The target was an immunity protein 63 domain-containing protein from Neisseriaceae, and the sequence used may represent a single domain of it. Its binding site was largely helical, with contributions from strands and loops, and mixed aromatic and aliphatic side chains with charged ones.

Target sequence: MSAESLAILRQKIRQVCDTLLVAVRRAGLPDDCLNWLYFADSTTEAFSDGTTITYRDYDPHAPYRYITAERGTIYCDEGAADLHRFLYYPLQDITHYIAGQYELDHRQPDQDFRRILFAKQLELLAAIHPDYAAWRKAEIDTILQQHPYRDGAA

Starting sequence of the 79-residue minibinder: MLRKIEEQEITEGTYYHLKRMYIDYPGPYPVPARKPDGSYYVLSFDERSDLVKVVEWSARSGRYFFFLARKEDAEAFLR

The predicted pose of the binder on its target:
Amino acid sequence: MSAESLAILRQKIRQVCDTLLVAVRRAGLPDDCLNWLYFADSTTEAFSDGTTITYRDYDPHAPYRYITAERGTIYCDEGAADLHRFLYYPLQDITHYIAGQYELDHRQPDQDFRRILFAKQLELLAAIHPDYAAWRKAEIDTILQQHPYRDGAA
Amino acid sequence: MLRKIEEQEITEGTYYHLKRMYIDYPGPYPVPARKPDGSYYVLSFDERSDLVKVVEWSARSGRYFFFLARKEDAEAFLR
Repeated sequence: MSAESLAILRQKIRQVCDTLLVAVRRAGLPDDCLNWLYFADSTTEAFSDGTTITYRDYDPHAPYRYITAERGTIYCDEGAADLHRFLYYPLQDITHYIAGQYELDHRQPDQDFRRILFAKQLELLAAIHPDYAAWRKAEIDTILQQHPYRDGAA
Repeated sequence: MLRKIEEQEITEGTYYHLKRMYIDYPGPYPVPARKPDGSYYVLSFDERSDLVKVVEWSARSGRYFFFLARKEDAEAFLR
């Protein structure tokens, strides 16, 4: 890896980390909600176990990468061309986890738990940026077409 | 008691990913469940299998696990 490529990586990853901190604070979340993420400090050719955020300066279409790997299996490898679009991937996972905890604390036993979970996730994402809420709502609409809510009898 | 088959420790990132997939793309009955000790489970049923995929956060150790459970055990666990 050239010195130029390493410098670009470190600059881009610092920007991702700083922007993520601002984003989670906008949602009212503590900074430690990012602790599970590895922000790459050099290029790696093999995926370490866990979730890595890295930057590939040789890929102009999707240089930002969000990768989850475990024992040689790639569970997730998402990428984006620009920072704003890229941040959706970690923010969607963070808000999904927080919304899941919120749902457990506010469980309504006669309804599909996803009603509370999805609504809370959209609230958190909207507090960060309206684009993120809109993108997640589109995904949720698609999910619900295939897996409609299944409430109990009223 | 939920009996564990082929238990593997997993990273927090893998846990978050699998948990989201189980919730977003449910079989007939995915349920997040918290036990009295604070441990948290998400179960993923599959119509074609008598085995259920489970992800767990263990309150005792603070660590994350994936395992399989028999469908009848998982159903009893959720009642």

The binder met this site through its first helix, the loops on either side of that helix and its first two strands. Variants were ranked in series, each against the parent sequence, meaning the best design up to that round. Structures and effects on binding were all assessed by computer modelling, and none was measured.

## Round 1: Arg20 and Pro26

Leucine in place of Arg20 in the binder's first helix, with lysine in place of Pro26 in the following loop, was predicted to weaken binding. Leucine still lay against the target's Asp93 and His96, but lacked arginine's salt bridge to Asp93 and hydrogen bond to Gln92. Lysine lost the packing and backbone hydrogen bond that proline had made with target His147. Either loss could have been responsible, and neither edit was kept.

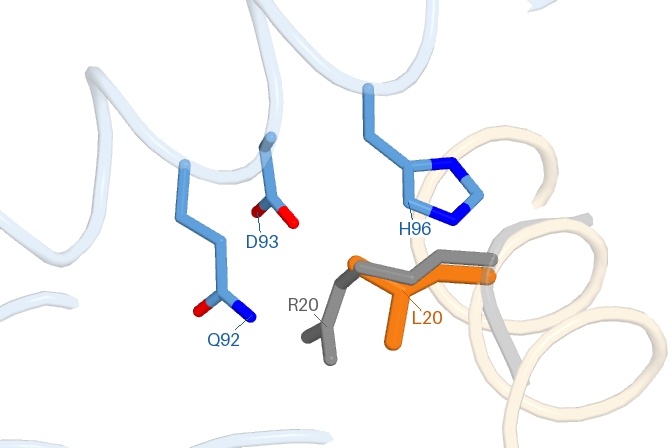
Leucine (orange) in place of binder Arg20 (gray), with target Gln92, Asp93 and His96 in blue. Dashes in these pictures mark polar contacts in a single prediction; some don't hold up in repeat predictions, and the text doesn't count them.

## Round 2: Phe66

Lysine in place of Phe66, in the binder's fourth strand, was expected to enhance affinity. Phenylalanine had made no lasting contact with the target, whereas lysine formed a hydrogen bond to target Tyr75, plausibly because its flexible chain could carry a donor to that residue. Elsewhere, binder Ile23, Tyr29 and Pro32 gained packing against target Arg114, Arg150 and Arg107, respectively. This variant became the parent sequence.

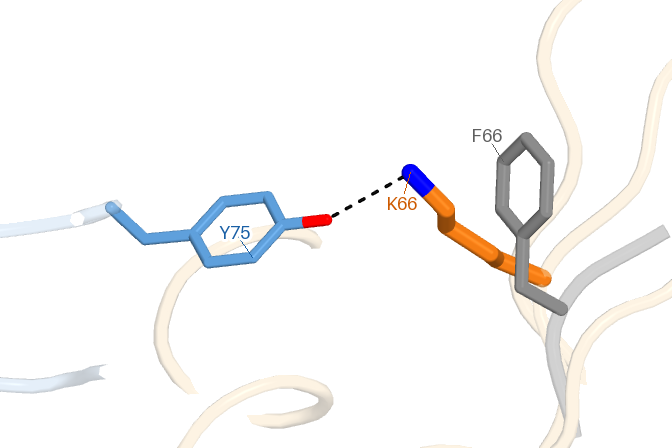
Lysine in place of binder Phe66, with target Tyr75.

## Round 3: Asp24

With arginine in place of Asp24 in the first helix, the binder was predicted to bind far worse. Aspartate had formed a salt bridge with the target's Arg136, hydrogen-bonded to its His96 and rested against its Ile143. The variant could not be placed reliably on the target, so its contacts were unknown, but a long, positive side chain probably fitted poorly beside Arg136. Aspartate was retained.

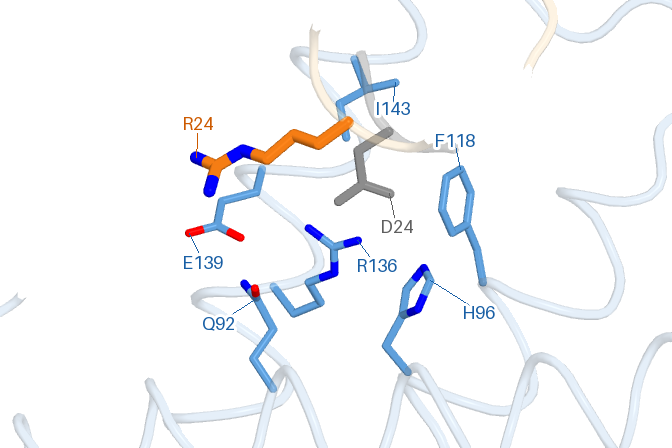
Arginine in place of binder Asp24, with target residues including His96, Arg136 and Ile143.

## Round 4: His17 and Gly27

Phenylalanine in place of His17 in the helix and alanine in place of Gly27 in the following loop were predicted to be tolerated, with no clear gain. Phenylalanine packed against target Tyr75 and Cys76 but lacked histidine's hydrogen bond to the Tyr75 backbone. Alanine lost glycine's glancing contact with target His147, and packing shifted elsewhere. Gains and losses may have cancelled, and the parent sequence stood.

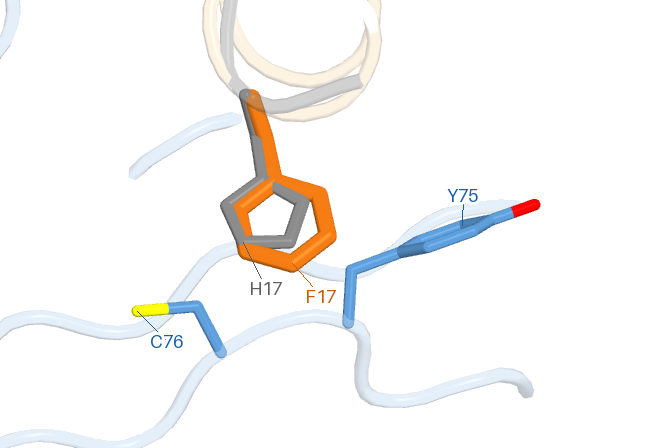
Phenylalanine in place of binder His17, with target Tyr75 and Cys76.

## Round 5: Arg34

Glutamate in place of Arg34, in the binder's first strand, was computed to be roughly neutral and was not adopted. The salt bridge to target Asp105 disappeared, while packing against target Leu104 persisted. Since even a charge reversal was tolerated, that ion pair seemed to contribute little.

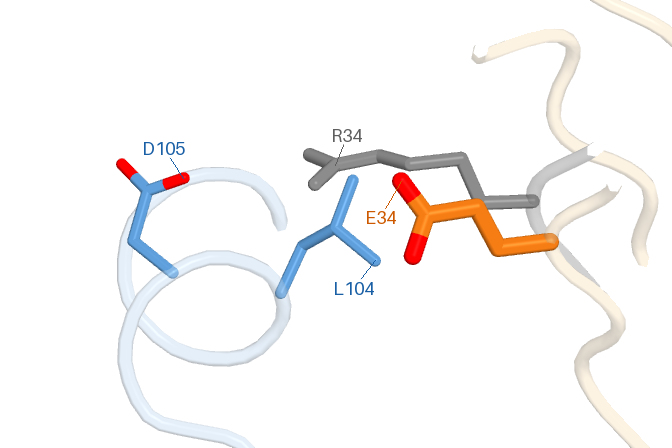
Glutamate in place of binder Arg34, with target Leu104 and Asp105.

## Round 6: Arg20

Valine in place of Arg20 was expected to reduce affinity. The short, nonpolar side chain still touched target His96 but no longer engaged Gln92 or Asp93, and the binder also lost packing against target Arg107 and Arg114. As a lone edit, it suggested that arginine's reach and polar tip mattered. The variant was set aside.

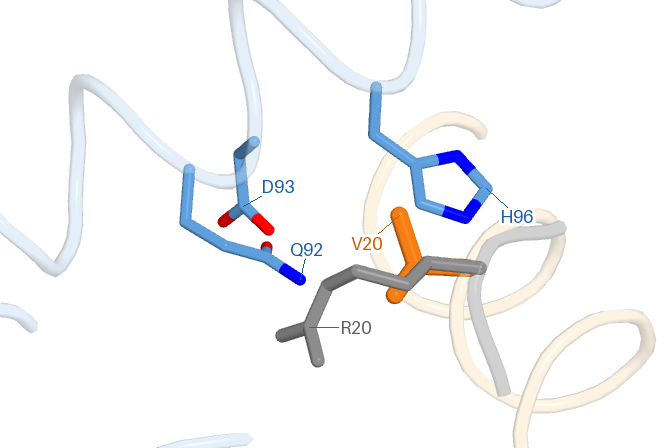
Valine in place of binder Arg20, with target Gln92, Asp93 and His96.

## Round 7: Pro30

In the binder's first strand, leucine in place of Pro30 was predicted to be damaging. Both residues lay against target Phe113, and the only loss was the contact between neighbouring binder Tyr29 and target Arg150. The contacts did not readily explain the result, although proline's rigid ring may have helped to shape this segment. Proline stayed.

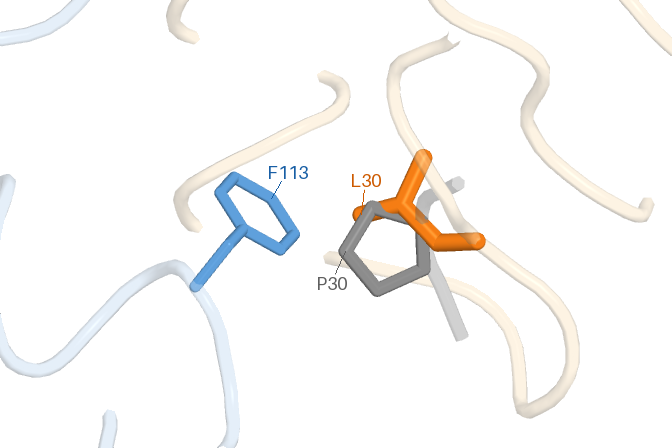
Leucine in place of binder Pro30, with target Phe113.

## Round 8: Tyr25

Serine in place of Tyr25, in the loop after the helix, left predicted binding about the same. Tyrosine had leaned on target Ile143, whereas the smaller serine only grazed Ile143 and His147. Binder Pro26 shifted its packing from target His147 to Gln146, binder Tyr29 met His147, and binder Arg34 lost its salt bridge. The loop appeared able to adjust, but the edit was not carried forward.

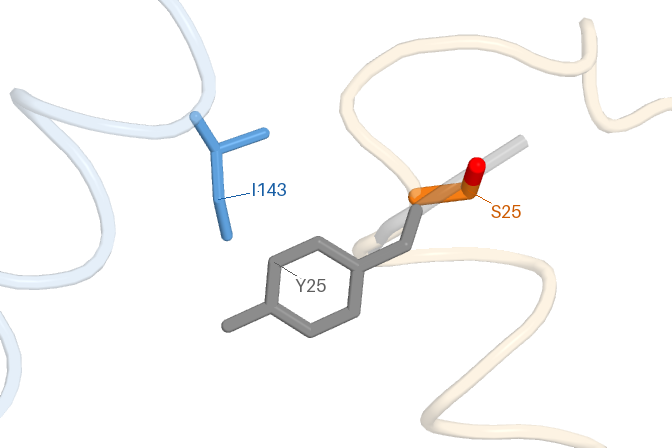
Serine in place of binder Tyr25, with target Ile143.

## Round 9: Glu12

Leucine in place of Glu12, at the start of the helix, was expected to have little effect on affinity. Both side chains rested on target Trp36, so a more hydrophobic partner for that ring offered no evident benefit. Binder Tyr29 lost its contact with target Arg150, and the parent sequence was unchanged.

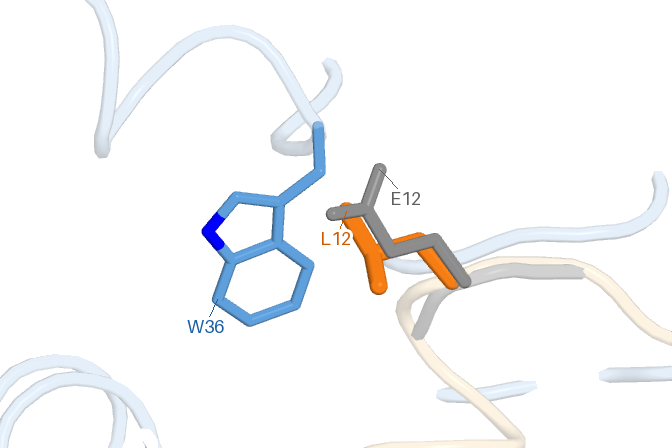
Leucine in place of binder Glu12, with target Trp36.

## Round 10: Gln8 and Arg20

Aspartate in place of Gln8, in the loop before the helix, together with glutamine in place of Arg20, was computed to be unfavorable. Aspartate turned a packing contact with target Arg71 into a salt bridge. Glutamine preserved the hydrogen bond to target Gln92 and packing against His96, but could not form an ion pair with Asp93. That loss was a likely cause, though binder Lys66 also lost its bond to target Tyr75. Both edits were dropped.

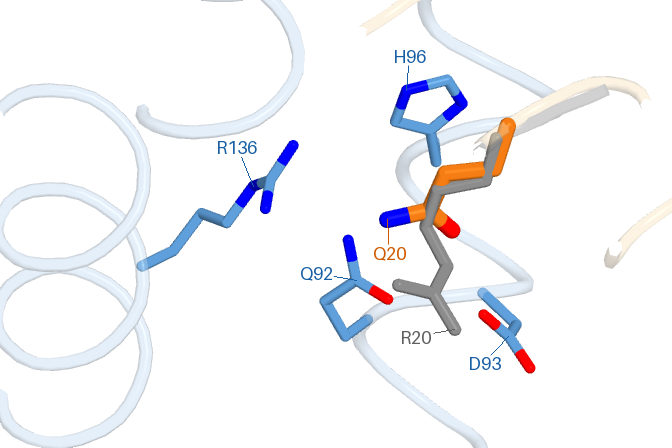
Glutamine in place of binder Arg20, with target Gln92, Asp93, His96 and Arg136.

## Round 11: Asp24

Phenylalanine in place of Asp24 was predicted to weaken binding greatly, and was discarded. No dependable arrangement of the complex emerged, so new contacts could not be assigned. A bulky, uncharged ring presumably could not replace the carboxylate's bonds to target His96 and Arg136.

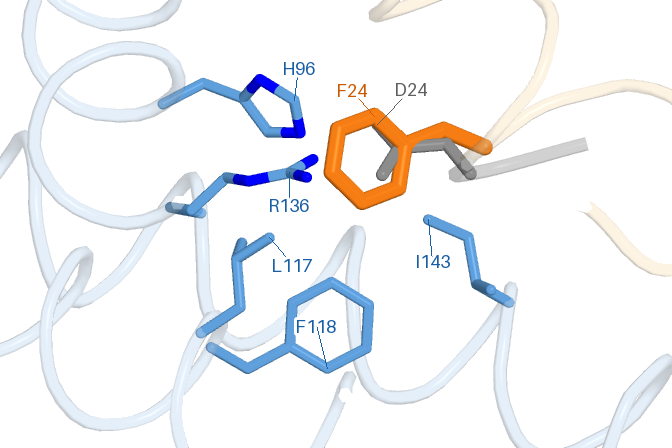
Phenylalanine in place of binder Asp24, with target residues including His96, Phe118 and Arg136.

## Round 12: Arg20

A binder with methionine in place of Arg20 was predicted to bind far worse and was not retained. Methionine contacted only His96 on the target, and packing against target Arg107 and Arg150 was lost elsewhere. Length without a charged tip seemed insufficient, although the contacts did not explain why the penalty exceeded valine's.

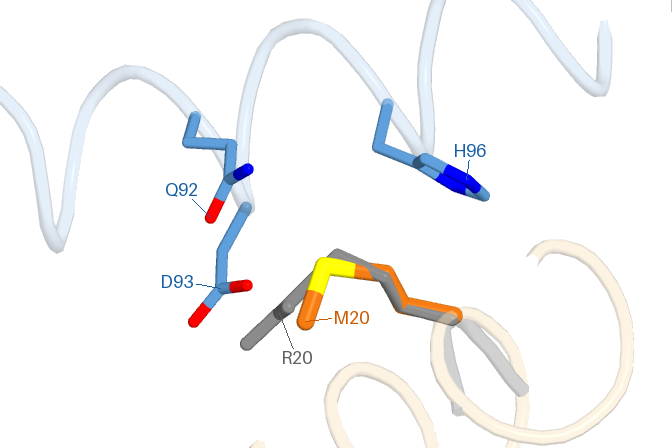
Methionine in place of binder Arg20, with target Gln92, Asp93 and His96.

## Round 13: Tyr16 and Asp24

Two helix edits, methionine in place of Tyr16 and glutamate in place of Asp24, were together expected to reduce affinity. Methionine kept tyrosine's contacts with target Trp36 and Tyr97. Glutamate maintained the salt bridge to target Arg136 and packed against Ile143 and now Phe118, but lost the hydrogen bond to His96. The longer acid may have fitted less precisely, although its effect was not isolated. Neither edit was adopted.

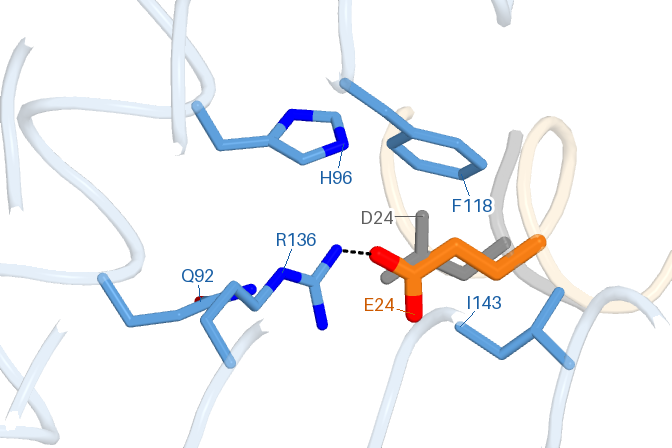
Glutamate in place of binder Asp24, with target residues including His96, Phe118, Arg136 and Ile143.

## Round 14: Arg20 and Tyr29

Glutamate in place of both Arg20 in the helix and Tyr29 in the following loop was predicted to be severely damaging. Binder Glu20 still hydrogen-bonded to target Gln92 but set a negative charge beside Asp93, probably turning attraction into repulsion. Binder Glu29 lost tyrosine's contact with target Arg150, and some packing against target Arg107, Phe113 and Arg114 also disappeared. Both edits may have contributed, and the parent sequence remained.

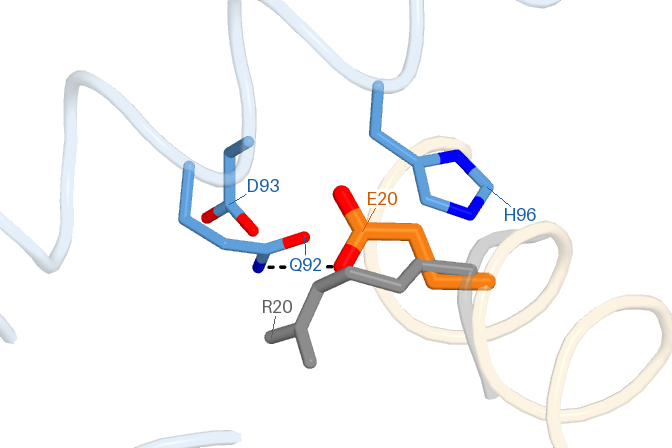
Glutamate in place of binder Arg20, with target Gln92, Asp93 and His96.

## Round 15: Tyr16 and Pro32

Arginine in place of Tyr16 in the helix, with leucine in place of Pro32 in the first strand, was predicted to strengthen binding. Arginine, like tyrosine, lay against target Trp36 and Tyr97. Proline had packed against target Arg107 and Phe113, whereas leucine covered Gly100, Leu104 and Phe113 and made a backbone hydrogen bond to Arg107. Binder Arg34 gained a hydrogen bond to the Leu104 backbone, while binder Tyr25 left target Ile143. Fuller coverage of a nonpolar patch was a plausible explanation, but neither edit was tested alone. Both entered the parent sequence.

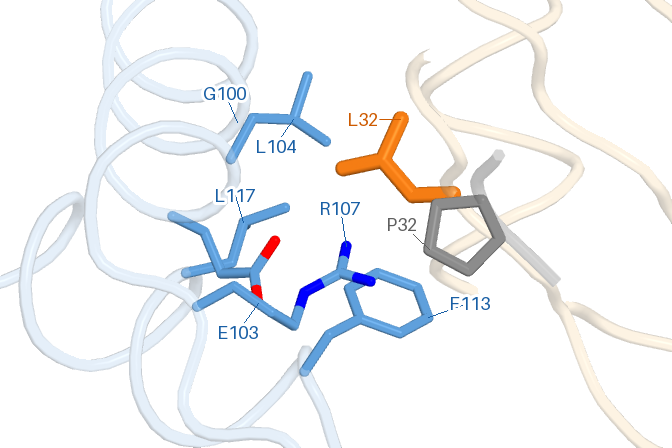
Leucine in place of binder Pro32, with target residues including Gly100, Leu104, Arg107 and Phe113.

## Round 16: Lys19 and Leu32

Predicted affinity hardly changed with leucine in place of Lys19 in the helix and tyrosine in place of Leu32. Lysine had only brushed target Tyr97, Gly100 and Gln101, and its replacement made similarly faint contact with His96. Tyrosine kept the contacts of binder Leu32 and added a hydrogen bond to target Gln101, while binder Pro26 lost its backbone bond to target His147. The pair was not kept.

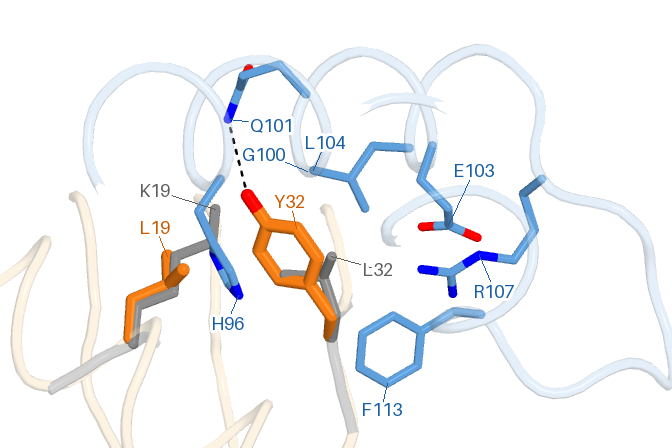
Tyrosine in place of binder Leu32 and leucine in place of Lys19, with target residues including His96, Gln101 and Leu104.

## Round 17: Leu32

On its own, tyrosine in place of Leu32 was computed to be about neutral. It covered the same target patch and added hydrogen bonds to target Gln101 and the backbone of Gly100. These bonds may only have repaid the cost of removing water from the hydroxyl group. Leucine was retained.

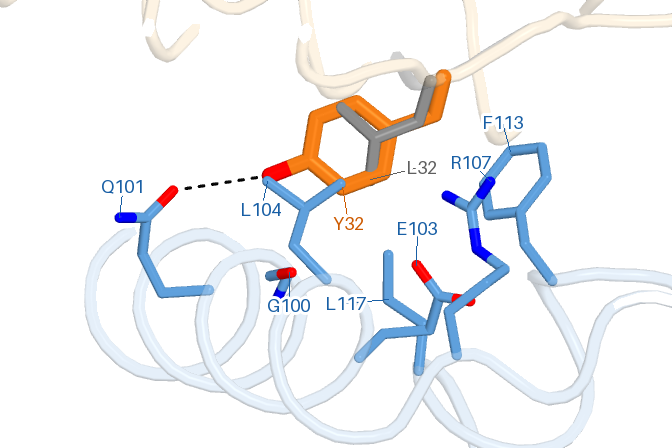
Tyrosine in place of binder Leu32, with target residues including Gly100, Gln101, Leu104 and Phe113.

## The resulting design and the target's preferences

The best design was the variant from round 15, carrying arginine in place of Tyr16, leucine in place of Pro32 and lysine in place of Phe66. It was predicted to bind far better than the starting sequence, and its interface was modelled with confidence.

Final sequence: MLRKIEEQEITEGTYRHLKRMYIDYPGPYPVLARKPDGSYYVLSFDERSDLVKVVEWSARSGRYFKFLARKEDAEAFLR

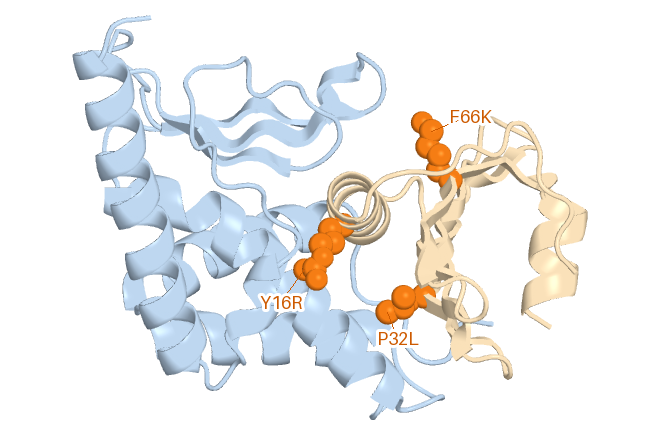
The final complex, with the target in pale blue, the binder in pale orange and the side chains that differ from the start as orange spheres.

The predictions favored a binder helix presenting two opposite charges: Arg20 toward the target's Gln92 and Asp93, and Asp24 toward its His96 and Arg136. Around this core, they favored proline at binder position 30 against target Phe113, and lysine at position 66 within reach of target Tyr75. Leucine at position 32, over the target's Gly100, Leu104 and Phe113, was favored jointly with arginine at position 16, and tyrosine served about as well as that leucine. Binder positions 12, 17, 19, 25, 27 and 34 accepted the replacements tried without clear gain.

The edits to avoid, by these predictions, were leucine at position 30 and those that disturbed the two helix charges. Every variant with a nonpolar, neutral polar or acidic residue at position 20 was computed to be unfavorable. At position 24, large basic or aromatic side chains were strongly disfavored, and even the variant containing glutamate was predicted to bind worse than its parent with the shorter aspartate.